# Nanobody substitutions at the surface of an HPt domain

The surface covered by this nanobody is made of helices and an adjoining loop, where aromatic and aliphatic side chains lie beside acidic ones. It belongs to an HPt domain-containing protein from a Bacteroidota bacterium. All structures and all gains or losses in binding described here come from computation, and none has been checked by experiment.

Target sequence: MGVINKVQFTETFQYFDNEIVVEIIDIFLNEYPKRIEDLTKSINDVDYDNLKFNSHSIKGVIANFVAPDVEHQAKELEMMGSEKNMDGVNELFESFKISSAALVEELRELKEQYI

Starting nanobody (VHH) sequence: QVQLQESGGGLVQAGGSLRLSCAASGSISEYQLLGWYRQAPGKEREFVAGILRFGLALYADSVKGRFTISRDNAKNTVYLQMNSLKPEDTAVYYCAVEDRSAKKYNFRNPESYEYWGQGTQVTVSS

In silico complex, binder last:
């Protein structure tokens, strides 16, 4: 089973024009590498404010695609920034990169249903 | 049933910045589409920016990189941060909330929106 709740994804986007759904997906796909780069830098620099900010931002975008486990990991990263606590952040971030990459691939597949 | 009130417009020199706010009289947290449109004299109302419930944003090509839409569902407020303003940005700016009875949603289609504010004037001098 993938990371996207496909029933809720369909319900969320059922009233959108197909080209808009494709555009929304493409915006995230195009921004994803930069978002990962920014999170990586926040962690490497021990930058709590940017970890909080960048995690909060990607959490919101992920919520639109209904991937609750990926969204939860982004929330955990956000809380680490808020709490100024990097203990375990590398393990969490590696896990988040794996699950968010799975989200990216599922979105590429789902996009084909709207083309 | 949602009333919208824009604020933050005014006169600004080219290259300047303004931040528009749109206060809603009721909860906006359940609405998928919120947007900003603008209308210059003698022109059709045109899409500026739109934002999904959880923050994914779309922009008109003419404003990409300069404008940022955001929403604060807890405060029932939508914002438009406008940087690097140009005389071409001169218009009345309207915020809008989705028509929940619409069959199809498109950020760029005014018919996707049911509630509109009264507008706030932005004037960019050269």
């Amino acid at each position: 089973m993938g990371v996207i709740n496909k029933v809720q994804f369909t319900e969320t986007f059922q009233y959108f024009d197909n080209e808009i759904v494709v555009e929304i997906i493409d915006i995230f796909l195009n921004e994803y590498p930069k978002r990962i780069e920014d999170l990586t830098k926040s962690i490497n620099d021990v930058d709590y404010d940017n970890l909080k900010f960048n995690s909060h931002s990607i959490k919101g975008v992920i919520a639109n695609f209904v991937a609750p486990d990926v969204e939860h990991q982004a929330k955990e990263l956000e809380m680490m920034g808020s709490e100024k606590n990097m203990d375990g952040v590398n393990e969490l971030f590696e896990s988040f990169k794996i699950s968010s990459a799975a989200l990216v691939e599922e979105l590429r597949e789902l996009k084909e249903q709207y083309i | 049933q949602v009333q919208l009130q824009e604020s933050g417009g005014g006169l600004v020199q080219a290259g300047g910045s303004l931040r528009l706010s749109c206060a809603a009289s009721g909860s906006i947290s359940e609405y998928q589409l919120l947007g900003w449109y603008r209308q210059a004299p003698g022109k059709e109302r045109e899409f500026v920016a739109g934002i999904l419930r959880f923050g994914l944003a779309l922009y008109a090509d003419s404003v990409k990189g300069r404008f940022t839409i955001s929403r604060d569902n807890a405060k029932n407020t939508v914002y438009l941060q406008m940087n690097s303003l140009k005389p071409e940005d001169t218009a009345v700016y309207y915020c809008a909330v989705e028509d929940r009875s619409a069959k199809k949603y498109n950020f760029r289609n005014p018919e996707s929106y049911e509630y509109w504010g009264q507008g706030t004037q932005v004037t960019v001098s050269s």

Residues are numbered sequentially along each chain, not by an antibody numbering scheme. In the starting model, the nanobody's CDR1 touches target Phe16. CDR2 spreads across the helices, from target Glu23, Ile24 and Ile27 to Gly60, Ala63, Asn64 and Phe65. CDR3 follows the target loop from Tyr15 to Asp17 and continues to Ile20 and Glu23.

Each variant carries one substitution and is compared with the template, the best design up to that point.

## Ala57 to Trp

Replacing Ala57 in CDR2 with Trp is expected to reduce affinity. The alanine only grazes target Ile27, and with tryptophan in its place the complex cannot be modelled reliably. A large indole ring may be hard to accommodate here, although no specific clash is established. The template keeps Ala57.

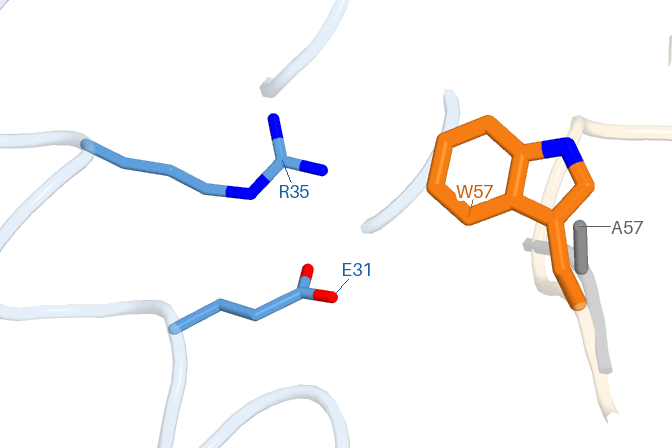
Ala57 to Trp near target Glu31 and Arg35, with the old side chain in gray, the new one in orange and target residues in blue. These views use one predicted model apiece and draw its polar contacts as dashes; the text follows the consensus of the predictions, so the two can differ.

## Phe54 to Pro

With Pro in place of CDR2 Phe54, the variant underperforms in silico. Phe54 lies against target Gly60, Ala63 and Asn64, and its backbone forms a hydrogen bond to Asn64. The variant has no dependable binding geometry. Glycine and alanine leave room for a flat ring to approach a helix closely, so losing that ring is a plausible cause. Proline also restricts the backbone, and the substitution is dropped.

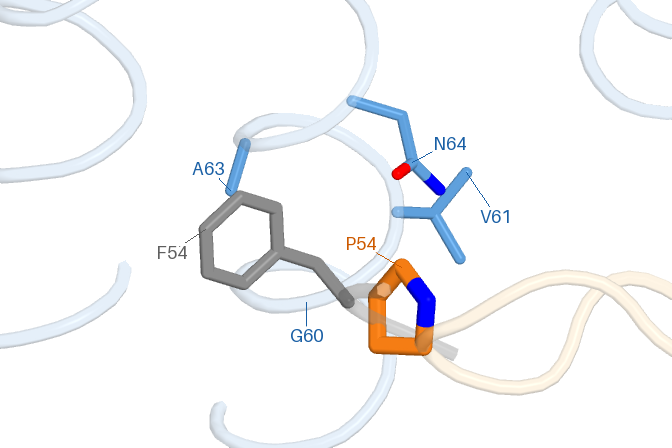
Phe54 to Pro, shown with target Gly60, Val61, Ala63 and Asn64.

## Asn106 to Leu

Changing Asn106 in CDR3 to Leu is expected to reduce affinity sharply. The asparagine hydrogen-bonds to target Asp17 while touching both that residue and Ile20. Leucine is similar in size but cannot form side-chain hydrogen bonds, and the variant's placement becomes uncertain. The likely cost is a nonpolar group beside a carboxylate that has lost its partner. Asn106 stays.

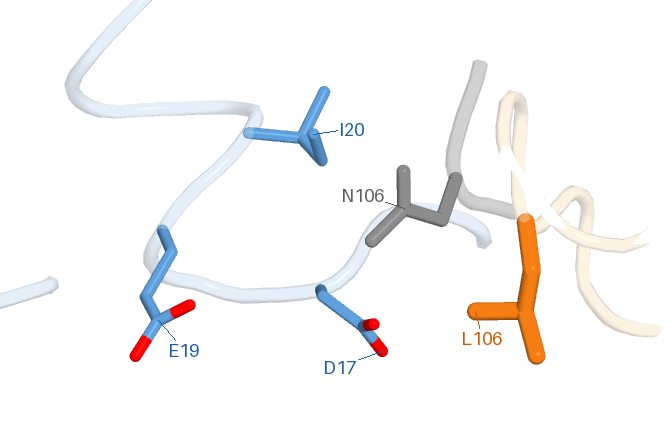
Asn106 to Leu, shown with target Asp17, Glu19 and Ile20.

## Leu56 to Phe

Substituting Phe for Leu56 in CDR2 leaves predicted affinity essentially unchanged. Both side chains rest on target Ile24, Ile27 and Phe65. This hydrophobic patch appears to accept either a branched chain or a ring, with no evident reward for the extra size. The template retains leucine.

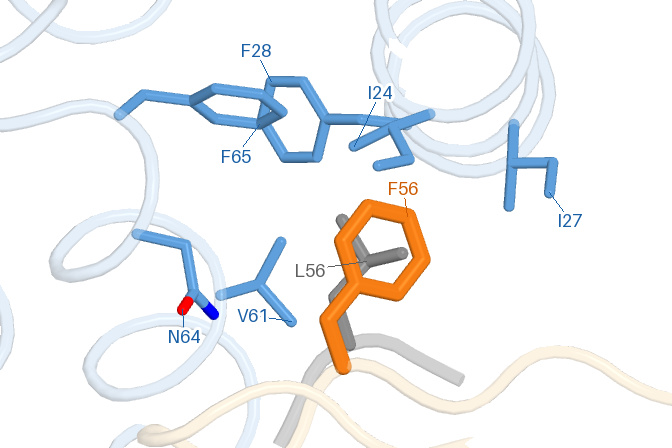
Leu56 to Phe, shown with target Ile24, Ile27, Phe28, Val61, Asn64 and Phe65.

## Leu52 to Arg

The modelled interface deteriorates greatly when Leu52 in CDR2 becomes Arg. Leucine sits among target Phe16, Ile24 and Asn64, where the loop meets the helices. The arginine variant yields no trustworthy arrangement of the two proteins. A long, charged side chain is probably a poor fit for this largely nonpolar site, and it is not adopted.

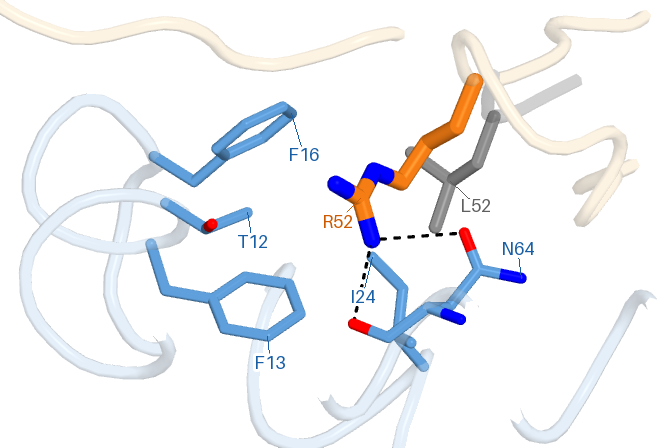
Leu52 to Arg, shown with target Thr12, Phe13, Phe16, Ile24 and Asn64.

## Leu52 to Lys

Lys at position 52 also underperforms in silico, though less severely than Arg. Again, leucine's defined contacts with target Phe16, Ile24 and Asn64 give way to an uncertain complex. Lysine has a hydrocarbon stem, but it lacks leucine's compact branching and ends in a charge that is costly to shield from water. Both differences may matter, and Leu52 remains.

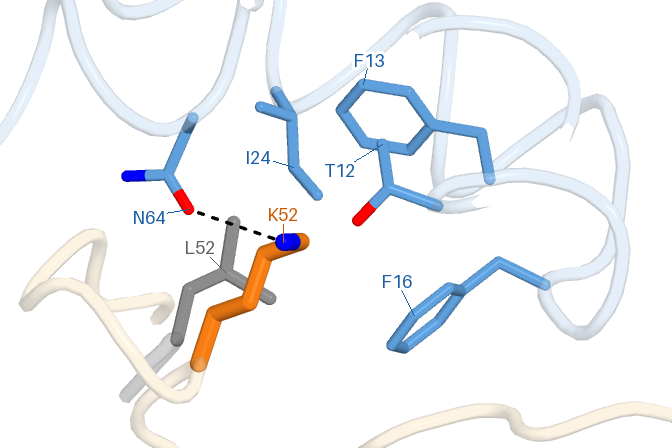
Leu52 to Lys, shown with target Thr12, Phe13, Phe16, Ile24 and Asn64.

## Ala57 to Tyr

Exchanging Ala57 for Tyr is expected to reduce affinity. As with tryptophan, the faint contact with target Ile27 is replaced by a complex that cannot be placed with confidence. The two results suggest that a position near the target need not have useful room for an aromatic ring. Alanine is kept.

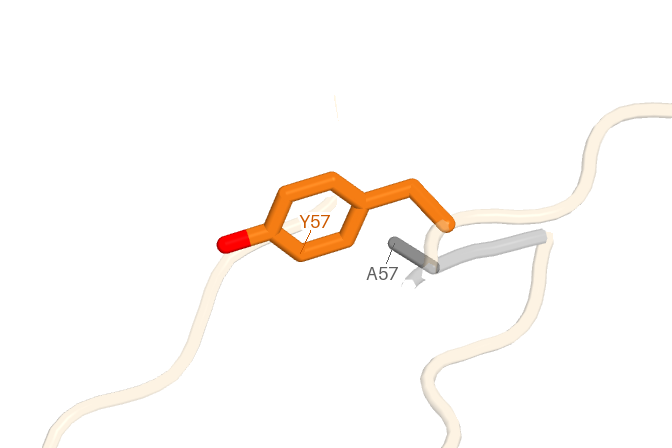
Ala57 to Tyr, with no target residue near enough to be drawn.

## Arg108 to Tyr

When Arg108 in CDR3 becomes Tyr, the modelled interface improves. Arginine forms a salt bridge with target Glu23. Tyrosine hydrogen-bonds to the same glutamate and also lies against it and against target Ile20. The gain plausibly comes from keeping a polar partner for the acid while covering nearby nonpolar surface, which can be worth more than a salt bridge competing with water. This variant becomes the template.

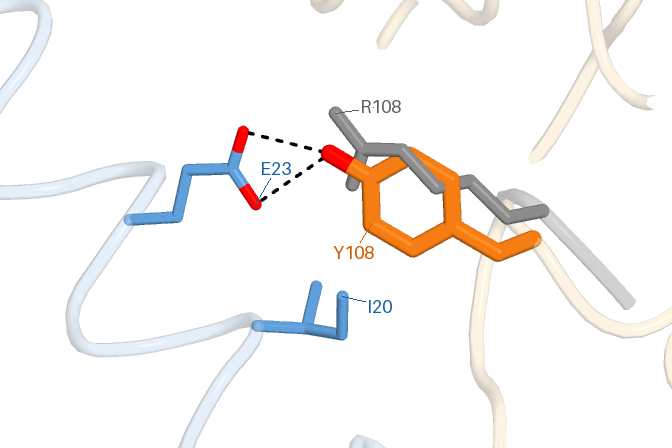
Arg108 to Tyr, shown with target Ile20 and Glu23.

## Tyr105 to Asp

Asp in place of CDR3 Tyr105 underperforms by a wide margin in silico. Tyr105 makes backbone-to-backbone hydrogen bonds with target Tyr15 and Asp17 and nestles against Tyr15 and Phe16. No reliable binding mode emerges for the variant. Aspartate removes the broad aromatic surface and brings a negative charge near target Asp17, either of which could unsettle the pairing. The template keeps tyrosine.

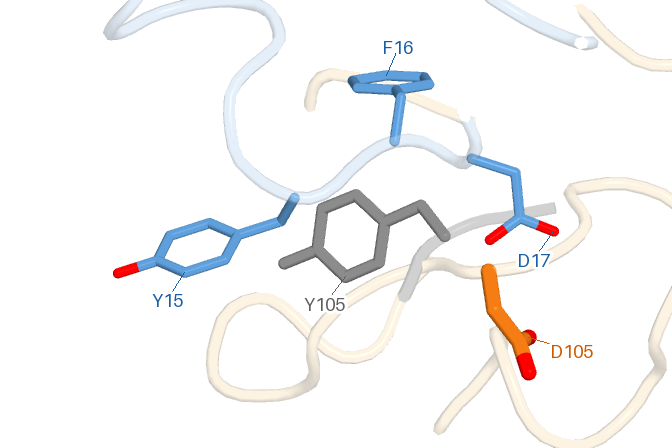
Tyr105 to Asp, with the variant laid onto the template's pose beside target Tyr15, Phe16 and Asp17.

## Phe54 to Leu

A large drop in affinity is expected on changing Phe54 to Leu. The ring's seat on target Gly60, Ala63 and Asn64, with its accompanying backbone hydrogen bond, has no dependable counterpart in the variant. Leucine is hydrophobic and lacks proline's backbone restriction, so the feature missing from both replacements is probably the flat aromatic face. Phe54 is retained.

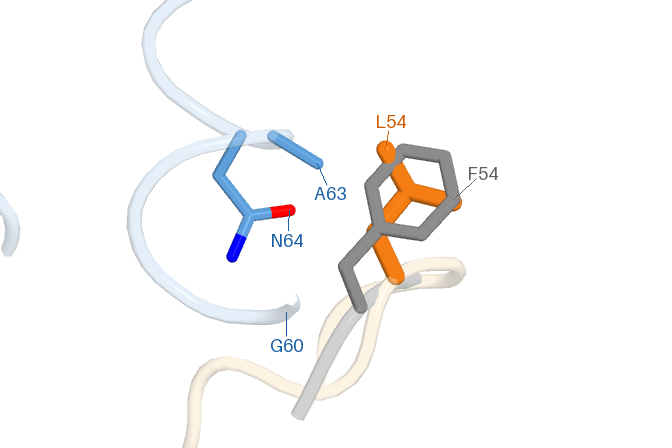
Phe54 to Leu, shown with target Gly60, Ala63 and Asn64.

## Tyr105 to Val

The modelled interface deteriorates with Val at position 105. Valine preserves the backbone hydrogen bonds to target Tyr15 and Asp17 and still touches Tyr15 and Phe16. The losses appear elsewhere: nanobody Leu33 leaves target Phe16, Leu52 leaves target Asn64, and the Phe54 backbone no longer bonds to Asn64. Tyrosine's bulk, which both valine and aspartate lack, may help seat the other CDRs. Tyr105 stays.

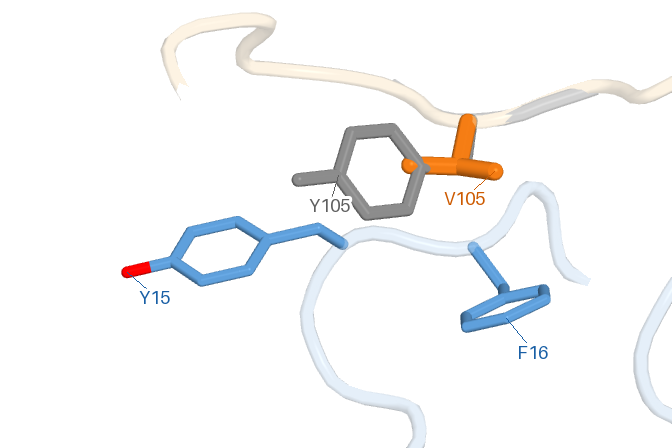
Tyr105 to Val, shown with target Tyr15 and Phe16.

## Leu33 to Ile

Converting Leu33 in CDR1 to Ile is expected to enhance affinity greatly. Both isomers contact target Phe16, but the variant gains a hydrogen bond in CDR2, from the Gly55 backbone to target Asn64. Isoleucine branches closer to the backbone, which may subtly change how the loops settle on the target. That link is an inference, since the local contact does not explain so large a gain. Ile33 joins Tyr108 in the template.

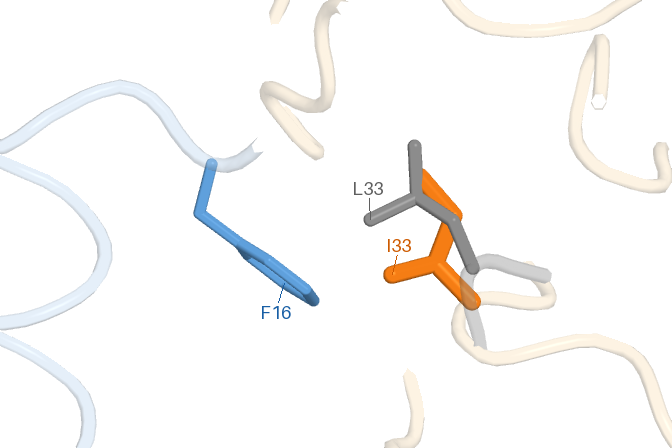
Leu33 to Ile, shown with target Phe16.

## Leu52 to Phe

The variant with Phe at position 52 underperforms markedly in silico. The ring keeps leucine's contacts with target Phe16 and Asn64 but trades Ile24 for Phe13. Nanobody Lys104 now touches target Tyr15 and hydrogen-bonds to the backbone of target Gln14, while the bond from nanobody Gly55 to target Asn64 disappears. Taken with Arg and Lys, this suggests a site that fits leucine's size and shape, where hydrophobicity alone is insufficient. Leucine is kept.

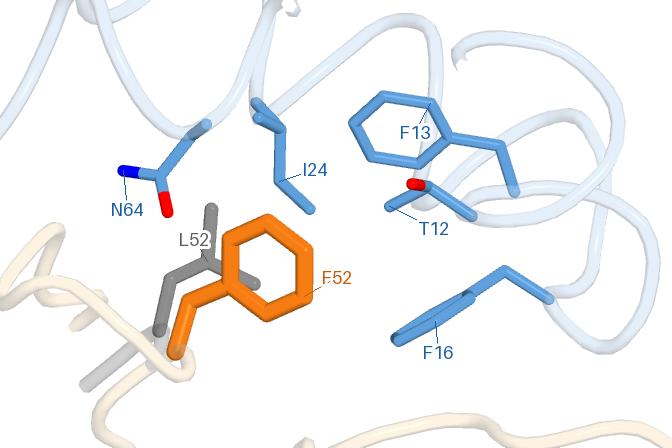
Leu52 to Phe, shown with target Thr12, Phe13, Phe16, Ile24 and Asn64.

## Leu34 to Met

Replacing Leu34 in CDR1 with Met outperforms the template in silico. Neither residue makes persistent contact with the target, so the contacts offer no explanation. The more flexible methionine might adjust packing within the nanobody next to Ile33, but this is conjecture. Met34 is carried forward.

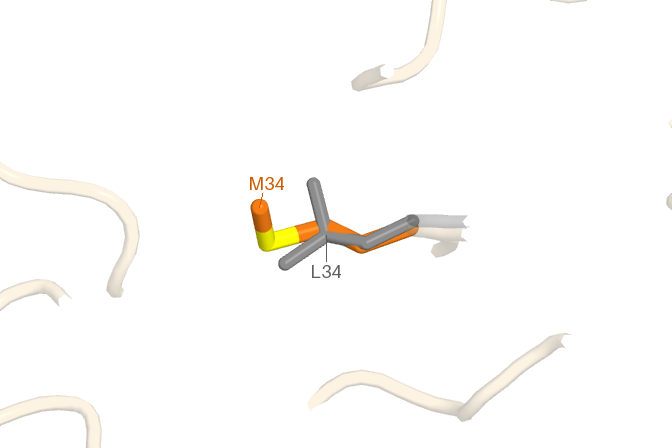
Leu34 to Met, with no target residue within drawing range.

## Leu58 to Tyr

Tyr in place of CDR2 Leu58 is expected to reduce affinity substantially. Leucine rests against target Glu23 and Ile27, whereas tyrosine only brushes Ile27. Nanobody Lys104 gains contacts with target Gln14 and Tyr15, and Phe107 reaches target Ile24. However, nanobody Gln32 loses target Phe16, Lys103 loses target Tyr15, and Gly55 loses its bond to target Asn64. The ring seems to shift the interface without replacing leucine's fit, and it is not adopted.

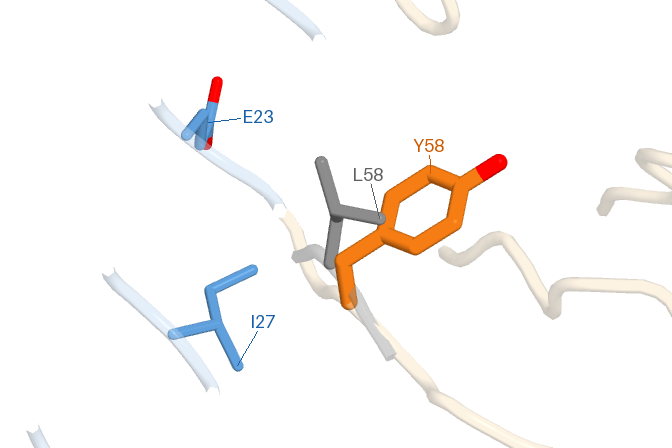
Leu58 to Tyr, shown with target Glu23 and Ile27.

## Leu58 to Lys

With Lys at position 58, the modelled interface deteriorates strongly. Despite its opposite charge, lysine makes only glancing contact with target Glu23, and likewise with Ile27. Nanobody Lys104 gains target Asp17 and Phe107 gains target Ile24, but Leu56 loses Ile24 and the Gly55 bond to target Asn64 again breaks. Both replacements suggest that leucine's close fit helps hold CDR2 in position. Leu58 remains.

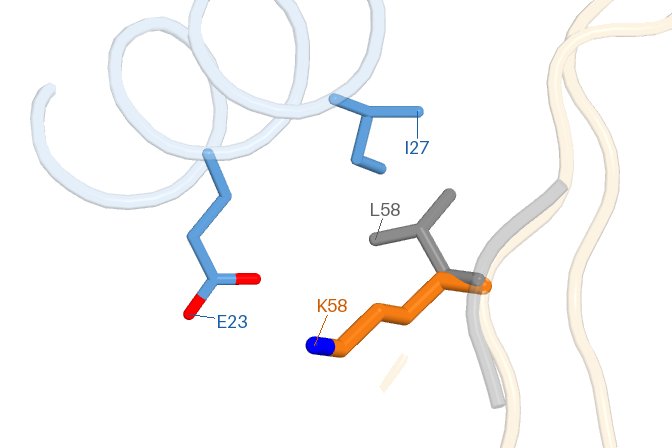
Leu58 to Lys, shown with target Glu23 and Ile27.

## The resulting design

The best design combines Arg108 to Tyr, Leu33 to Ile and Leu34 to Met. It far outperforms the starting nanobody in silico, and its interface is predicted with confidence.

Final sequence: QVQLQESGGGLVQAGGSLRLSCAASGSISEYQIMGWYRQAPGKEREFVAGILRFGLALYADSVKGRFTISRDNAKNTVYLQMNSLKPEDTAVYYCAVEDRSAKKYNFYNPESYEYWGQGTQVTVSS

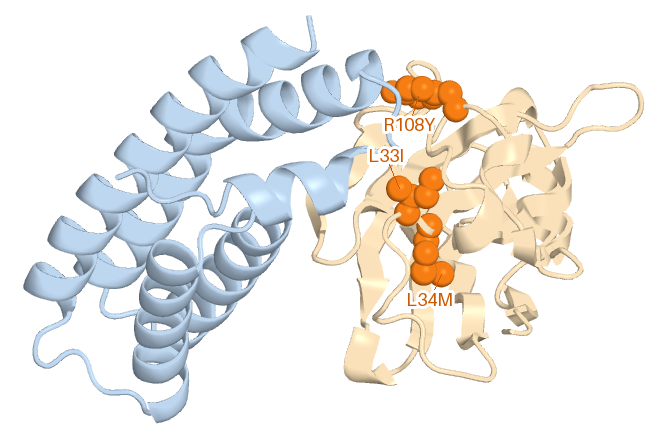
The whole final complex, with the target in pale blue, the nanobody in pale orange and the side chains that differ from the start as orange spheres.

## What the predictions favor for this target

On the helices, the predictions favor closely fitting nonpolar side chains from CDR2. Leu52 suits the junction of target Phe16, Ile24 and Asn64, and Leu58 suits target Glu23 and Ile27. Position 56 accepts Leu or Phe against the patch around target Ile24, Ile27 and Phe65. Position 54 appears to need a flat ring over target Gly60 and Ala63, while the backbones of Phe54 and Gly55 bond to target Asn64.

Along the target loop and the adjoining helix, the favored CDR3 combines hydrogen bonding with surface coverage. Tyr105 pairs with the loop backbone and covers target Tyr15 and Phe16, Asn106 provides a polar partner for target Asp17, and Tyr108 engages target Glu23 while joining Phe107 on target Ile20. In CDR1, Ile33 is preferred beside target Phe16, and Met34 helps without steady contact.

The models argue against positive charges or larger rings at nanobody positions 52 and 58, bulky aromatics at 57, loss of the ring at 54 or 105, and a nonpolar replacement for Asn106.